The target was a molecular chaperone from Enterobacteriaceae.

Target sequence: MNAESPDTLFYHGTPVSSSWELTGLLLRDFFYAADTAALSQSLTAMSNYFIQEQHVTIKEVNWREVEYDFNRLFVGPQAVLAAPYSSVYLDAETLLMGKSTQQVKELYQALGIIIANENQTPEDHISYEIEACLLLVKNNTANAHHDALCWFISEHLALWLPQFVEKIINNAVTPSIKAAAMLLTNWFGELKSRVLL

Starting nanobody binder, numbered sequentially along the chain: QVQLVESGGGLVQAGGSLRLSCAASGFDTDVYDSHWYRQAPGKEREWVAAILAGGSNTHYADSVKGRFTISRDNAKNTVYLQMNSLKPEDTAVYYCNVVRLYLEGPTQNYWGQGTQVTVSS

This is the structural model for those sequences.
């Protein structure tokens, strides 16, 4: 492994190897954003990868409006419009920390994946689920993680991501957040191609 | 202080056996994916075998499958590579590598300094 190039982006000790991987990292950073600076940084970097029909001019973005929209959709303190947790869409109670959260915890345990910043964010948060896919794809030597990826894609992500994106598209008021949601759909489509086909 | 120390390399006749050890200190290997890689002179480093975190799930490169066995002894904090039916093309420096997968944080990725394996015909 050679890390001497100053312009080479690294993830888990190796160079970022594709636009799919970079897009996934940017989507993870977007959904995990805790302040306006993180939000603007991730969306600005993502804008190079937006689907062409999504016309977003970064210089014209009002980042305070984007942050308000982001908080309305994903964070609170009001009831969120597009909760970024799989259990909200998959479990009968539609509550955080439900049965599907436990399934995701068990998947991470079986694969030796841990959360570096052990905070109170549930394991089924979209940012963690995106990154789990990135980790498993990157560390899939000899297809060691292929079965886990197939389950995660087909029996978990595919069952909730379309609903999550639909909630974003129907409720977001800023074009940049809508563009990010469309990019997530495209990114997931490419993940399916890489793993299932 | 995190350290990986490989040992067990040497000169062996074709058809022979060696057992490589990777002794870890400063962390527990059972929470890392552990790998063996090898690098022959003038060639790129190639992956040989893995034993995954949290269990005994093992994987091998096609070129060594059936001849090499990776294992872990948690009490000794050591990862092993048992190499049987050695061939001259197995000649390389063998490296131990451990990786801990983190969500929302940087990967921890450590390498040993390597141990030479030479298989004579």
């Amino acid at each position: 492994m050679n890390a001497e190039s100053p312009d080479t982006l690294f993830y888990h000790g190796t160079p970022v190897s594709s636009s799919w991987e970079l897009t996934g990292l940017l989507l993870r950073d977007f959904f995990y954003a805790a302040d306006t600076a993180a939000l603007s940084q991730s969306l600005t970097a993502m804008s190079n990868y937006f689907i062409q029909e999504q016309h977003v001019t970064i210089k014209e973005v009002n980042w305070r409006e984007v942050e308000y929209d982001f908080n309305r959709l994903f964070v609170g303190p009001q009831a969120v419009l597009a909760a970024p947790y799989s259990s909200v869409y998959l479990d009968a109670e539609t509550l955080l920390m439900g049965k599907s959260t436990q399934q995701v915890k068990e998947l991470y345990q079986a694969l030796g994946i841990i959360i570096a910043n052990e905070n109170q964010t549930p394991e089924d948060h979209i940012s963690y689920e995106i990154e789990a896919c990135l980790l498993l794809v990157k560390n899939n030597t000899a297809n060691a993680h292929h079965d886990a990826l197939c389950w995660f894609i087909s029996e978990h992500l595919a069952l909730w991501l379309p609903q999550f994106v639909e909630k974003i598209i129907n409720n977001a008021v800023t074009p940049s957040i809508k563009a990010a949601a469309m990019l997530l759909t495209n990114w997931f489509g490419e993940l399916k191609s890489r793993v299932l086909l | 202080q995190v350290q990986l120390v490989e040992s067990g390399g040497g000169l062996v006749q074709a058809g022979g056996s060696l057992r490589l050890s990777c002794a870890a200190s400063g962390f527990d290997t059972d929470v890392y994916d552990s790998h063996w890689y090898r690098q022959a002179p003038g060639k790129e480093r190639e992956w040989v075998a893995a034993i995954l975190a949290g269990g005994s799930n093992t994987h091998y490169a096609d070129s060594v499958k059936g001849r090499f066995t990776i294992s872990r002894d948690n009490a000794k904090n050591t990862v092993y590579l048992q190499m049987n039916s050695l061939k001259p093309e197995d000649t390389a420096v063998y490296y131990c590598n451990v990786v801990r997968l983190y969500l929302e944080g940087p990967t921890q990725n450590y390498w040993g300094q390597g141990t030479q394996v030479t298989v004579s015909s």

All structures and effects on binding were computed, and none was tested by experiment.

Incorporating V99H/T107Q into the starting design, the initial template, was predicted to reduce affinity. Binder Val99 had only grazed target Asn139, whereas Thr107, also in CDR3, had lain against target His12 and hydrogen-bonded to it. The variant could not be placed reliably on the target, and the effects of the two larger side chains could not be separated.

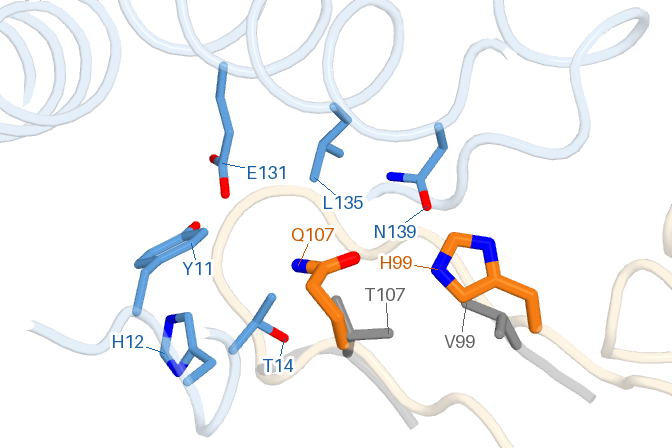
V99H/T107Q near target His12, Leu135 and Asn139, with old side chains in gray, new ones in orange and target residues in blue. In every panel, a dashed line is a polar contact in that particular model; the text follows the consensus of the predictions, so the two can differ.

Bearing the L101R/Y102W substitutions, the binder was expected to bind less strongly. In CDR3, Leu101 had contacted target Ile113, Leu135 and Asn139 and formed a backbone hydrogen bond with Ile114, while Tyr102 had rested on target Ile114 and Ala116. No dependable binding mode emerged. A charge in a largely nonpolar site or the bulk of tryptophan could have been responsible.

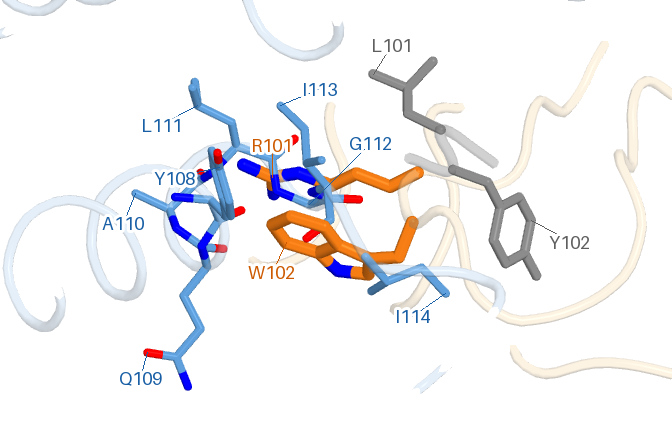
L101R/Y102W laid onto the template's pose, near target residues Tyr108 to Ile114.

Swapping in L101F/T107V left a weaker predicted binder, whose position on the target was uncertain. Valine lacked the hydroxyl with which binder Thr107 could bond to target His12, and phenylalanine put a rigid ring at position 101. This step did not distinguish their contributions.

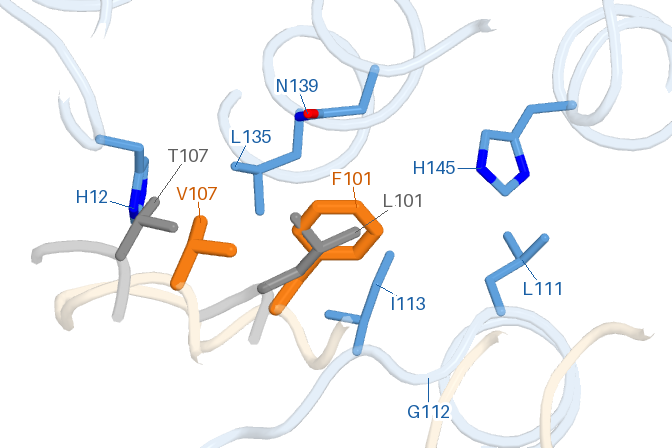
L101F/T107V with target His12, Ile113, Leu135 and Asn139.

Following V31T/D33R in CDR1, predicted affinity increased greatly. Binder Val31 had made no steady contact, and Asp33 had only brushed target Leu111 and His145. Thr31 now touched target Ile114, and Arg33 hydrogen-bonded to target His145 and the backbones of Leu111 and Asn139. Arginine's long, donor-rich side chain plausibly reached backbone carbonyls that aspartate could not satisfy, although neither substitution was tested alone.

Elsewhere, binder His59 gained a hydrogen bond to the backbone of target Ala144, while Leu103 lost contact with target Leu135 and Thr107 disengaged from target His12. This variant became the template.

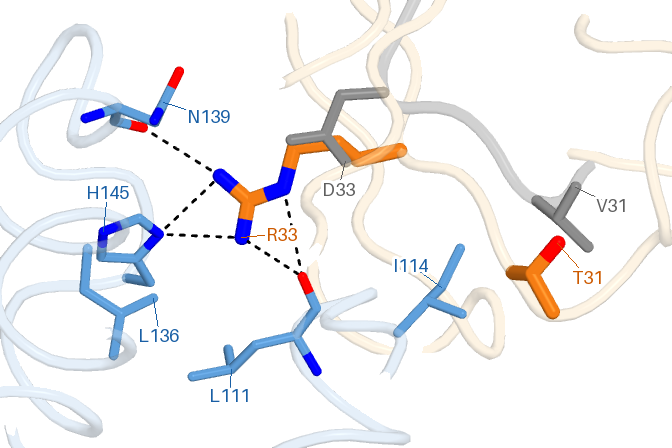
V31T/D33R with target Leu111, Ile114, Asn139 and His145.

When N57L/T107I was modeled, the complex was strongly destabilized and had no well-defined arrangement. Binder Asn57 in CDR2 had lacked a stable target contact, and Thr107 now only skimmed target Leu135. Both substitutions made peripheral polar residues hydrophobic, but such sparse contacts did not explain the loss.

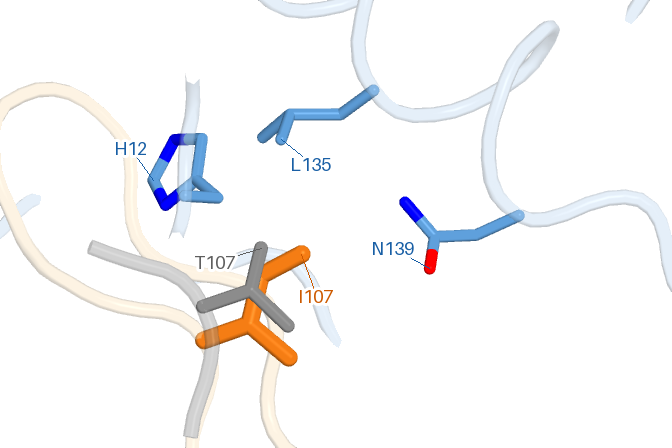
T107I with target His12, Leu135 and Asn139.

With the binder carrying R33Y/L101P, the complex was predicted to be far less stable, and no reliable pose was found. Tyrosine was unlikely to reproduce the bonds from binder Arg33 to target Leu111, Asn139 and His145. Proline lacked the amide hydrogen that position 101 could use to pair with the target backbone. Either change might have sufficed.

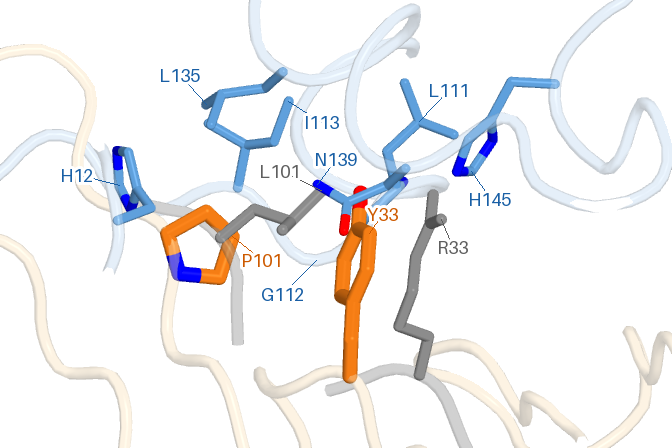
R33Y/L101P with target Leu111, Ile113, Asn139 and His145.

Incorporating Y102L was predicted to reduce affinity sharply. Binder Tyr102 had lain across target Ile114 and Ala116, whereas the leucine variant could not be docked with confidence. Hydrophobicity alone was apparently not enough at this position.

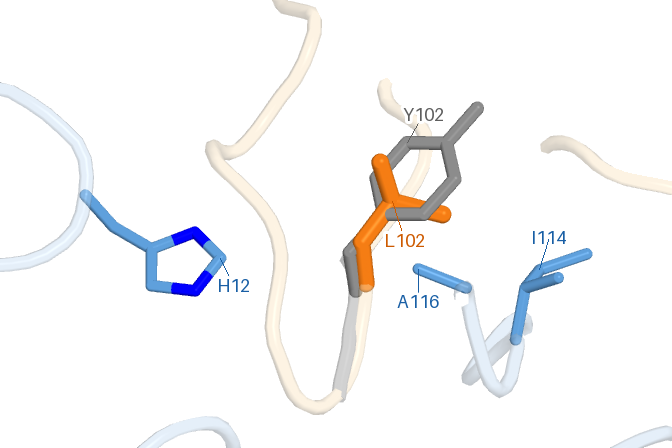
Y102L with target Ile114 and Ala116.

Bearing A53S in CDR2, the binder was expected to bind much less strongly. Its Ala53 had lightly touched target Gln109, Ala110, Leu111 and Gly112, and the serine variant had no clear placement. The added hydroxyl may have lacked room or a partner, though the light contacts left the size of the effect unexplained.

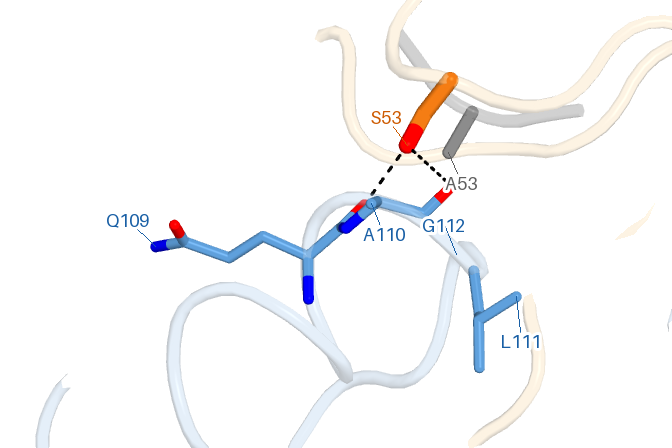
A53S with target Gln109, Ala110, Leu111 and Gly112.

Swapping in L52D/T107V gave a much weaker predicted binder with an unresolved binding mode. Binder Leu52 in CDR2 had made glancing contact with target Ala110, Leu111, Ala144 and His145, and Thr107 with Leu135. Desolvating a carboxylate against this mostly nonpolar patch could have been costly, but T107V may also have contributed.

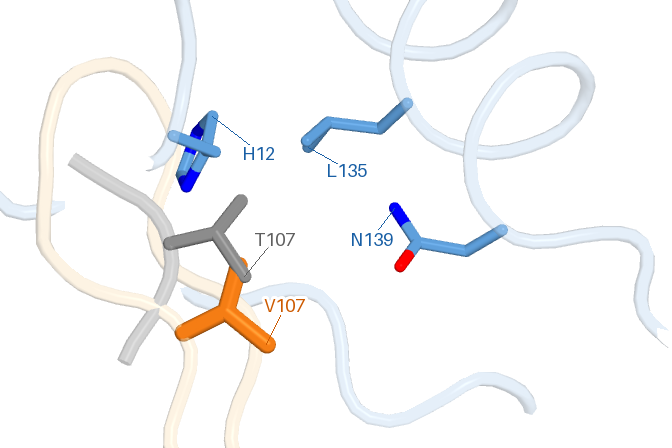
T107V with target His12, Leu135 and Asn139.

After L101F alone, computed affinity fell far below that of the template. Binder Phe101 kept leucine's contacts with target Ile113 and Asn139 and its backbone bond to Ile114, adding contact with Leu135 and a backbone bond to Gly112. Binder Thr107 regained hydrogen bonding to target His12, but Leu103 lost contact with target Ala132. The ring may have disturbed the seating of Leu103, although the contacts did not account for so large a decline.

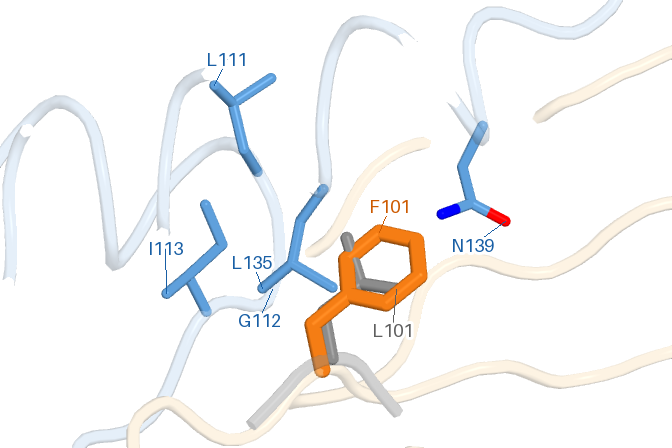
L101F with target Gly112, Ile113, Leu135 and Asn139.

When Y102V was modeled, the complex was stabilized. Binder Val102 met the same target residues as tyrosine, Ile114 and Ala116, and neighboring Leu101 gained contact with target Leu135. Binder residues 101 and 103 paired with the target backbone in the manner of a β-strand. Valine and tyrosine both favor that conformation more than leucine does, which could explain the earlier Y102L result, and the compact valine may have let the segment settle closer. Y102V was carried into the template.

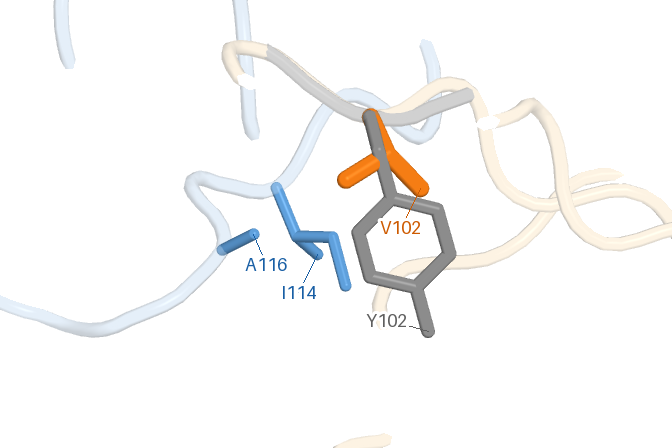
Y102V with target Ile114 and Ala116.

Once the binder acquired V102P, the predicted complex was much less stable, with no trustworthy pose to replace the one in which Val102 met target Ile114 and Ala116. Proline's constrained backbone probably distorted the strand, consistent with a need for extended geometry here.

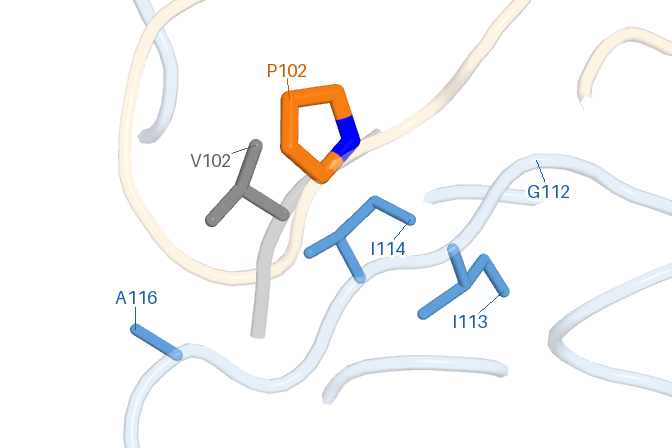
V102P with target Gly112, Ile113, Ile114 and Ala116.

Incorporating L101I lowered predicted affinity. Like leucine in this template, binder Ile101 formed backbone bonds with target Gly112 and Ile114 and contacted Ile113 and Leu135. It no longer reached target Asn139, though binder Arg33 gained packing against target Leu111. Since the isomers differ in branching, the site appeared to select for shape as well as size.

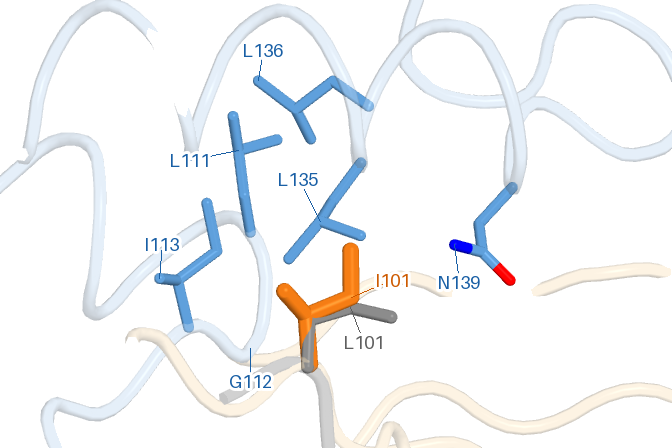
L101I with target Ile113, Leu135 and Asn139.

Bearing L103G, the binder was expected to bind far less strongly, and its placement became uncertain. Its Leu103 had occupied a pocket formed by target Tyr108, Ile113, Ile115, Tyr128, Glu131 and Ala132, with backbone bonds to Ile114 and Ala116. Glycine presumably left that pocket empty and made the paired strand more flexible.

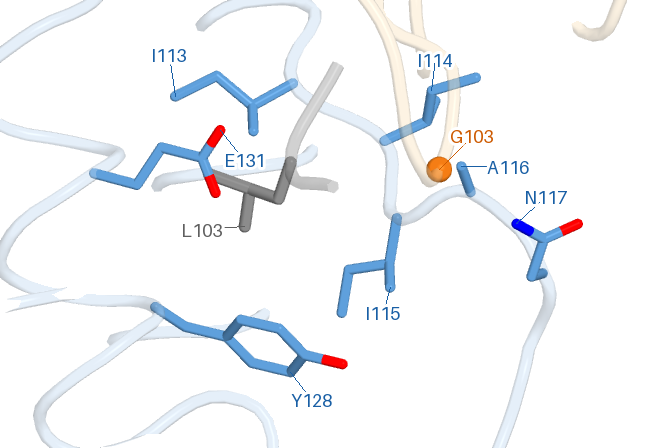
L103G laid onto the template's pose, with target Ile113, Ile115, Tyr128 and Glu131.

Swapping in L101T produced a much weaker predicted binder, for which no convincing complex was obtained. Threonine branches at the same atom as isoleucine but is shorter and polar, so it probably could not cover target Ile113, Leu135 and Asn139 as binder Leu101 had.

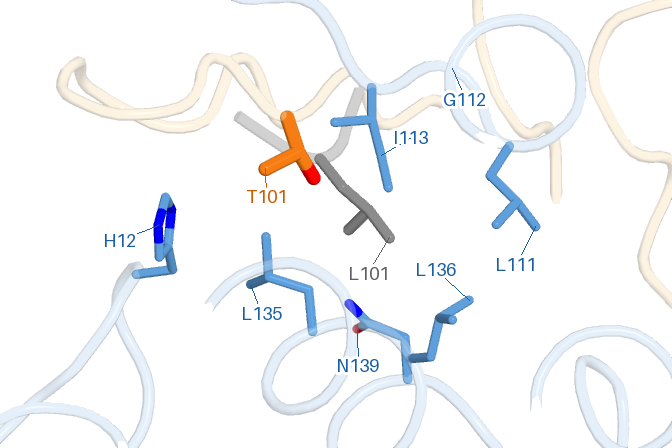
L101T with target Ile113, Leu135 and Asn139.

Following L101F/L103F, predicted affinity dropped steeply. Both binder residues retained their backbone bonds. Phe103 kept leucine's pocket contacts and added target Leu135, while Phe101 lost target Asn139. The pose shifted, and binder Arg33 lost its bonds to the backbones of target Leu111 and Asn139, as did binder Glu104 its bond to target Tyr128. The rings seemed to displace the binder, but L101F had already been unfavorable alone, so the effect of L103F remained unknown.

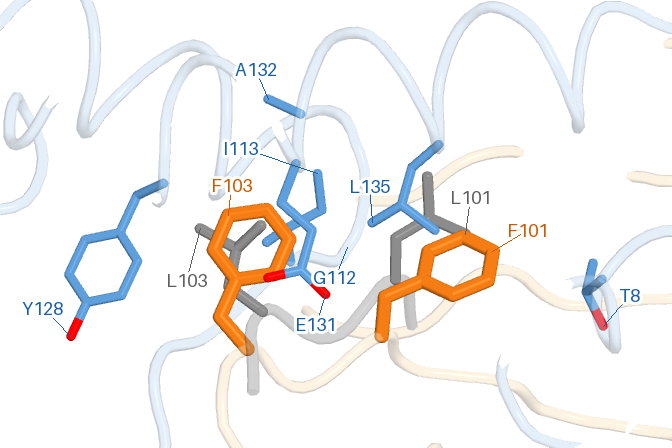
L101F/L103F with target Ile113, Tyr128, Ala132 and Leu135.

When L101Y was modeled, the complex was markedly destabilized. Binder Tyr101 preserved leucine's contacts and backbone bonds, yet the pose moved. Binder Arg33 again lost its bonds to the backbones of target Leu111 and Asn139, and Leu103 lost target Ala132. As with phenylalanine, an aromatic ring appeared to fit here only at the expense of neighboring interactions.

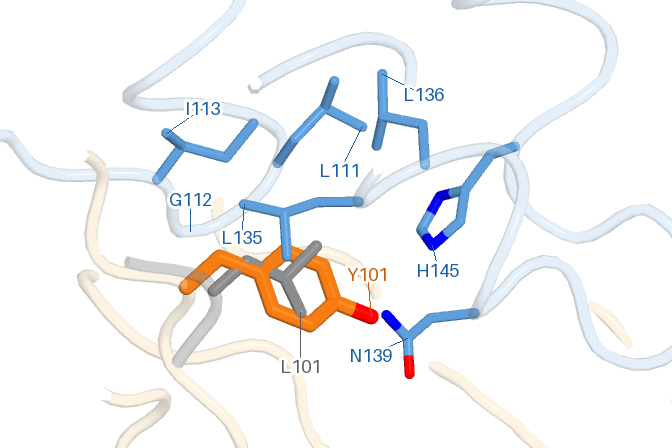
L101Y with target Leu111, Ile113, Leu135 and Asn139.

With R100I in the binder's CDR3, the complex was predicted to be more stable. Both Arg100 and Ile100 contacted target Ile114, so the contacts alone did not explain the gain. A nonpolar, strand-favoring residue may have suited that hydrophobic neighbor better than a flexible, charged one. The substitution was retained.

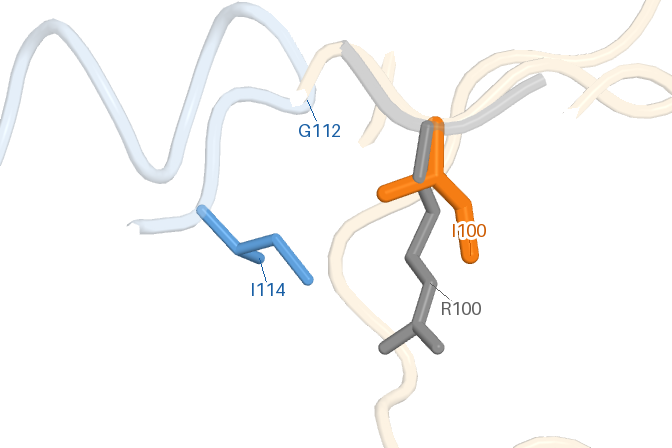
R100I with target Gly112 and Ile114.

The best design overall combined V31T/D33R/R100I/Y102V. It had a confidently modeled interface and was predicted to bind far better than the starting design.

Final sequence: QVQLVESGGGLVQAGGSLRLSCAASGFDTDTYRSHWYRQAPGKEREWVAAILAGGSNTHYADSVKGRFTISRDNAKNTVYLQMNSLKPEDTAVYYCNVVILVLEGPTQNYWGQGTQVTVSS

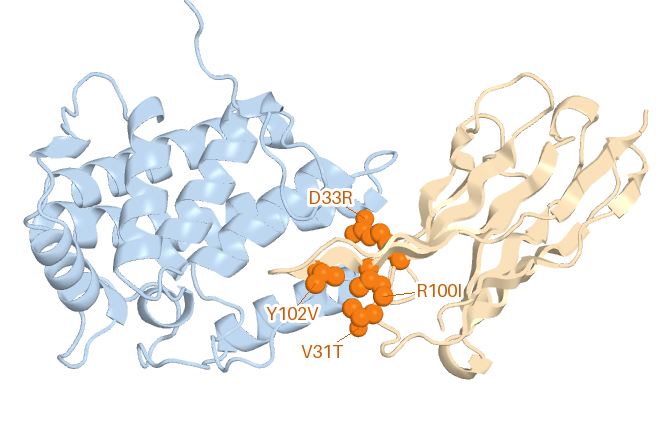
The whole final complex, with the target in pale blue, the binder in pale orange and the side chains that differ from the start as orange spheres.

Overall, the predictions favored a CDR3 strand paired with the target backbone at Gly112, Ile114 and Ala116. Binder Leu101, against target Ile113, Leu135 and Asn139, outperformed every replacement tried, and Leu103 filled the adjacent pocket. Nonpolar, β-branched residues were preferred at binder positions 100 and 102, beside target Ile114. In CDR1, threonine at 31 and arginine at 33 were favored as a pair, with arginine bonding to target Leu111, Asn139 and His145.

Around this core, the best model retained a small Ala53 against target Ala110, together with Trp47, Leu52 and His59 along target residues 141 to 145. Binder Glu104 hydrogen-bonded to target Tyr32, Asn117 and Tyr128, and Pro106 contacted target His12.

The predictions disfavored aromatic, β-branched or polar residues at binder position 101, leucine or proline at 102, glycine at 103 and serine at 53. Changes at 52, 57, 99 and 107 fared poorly but were tried only in combination. Added contacts were no guarantee of higher predicted affinity, particularly when extra bulk came with the loss of the Arg33 backbone bonds or of Leu103 packing.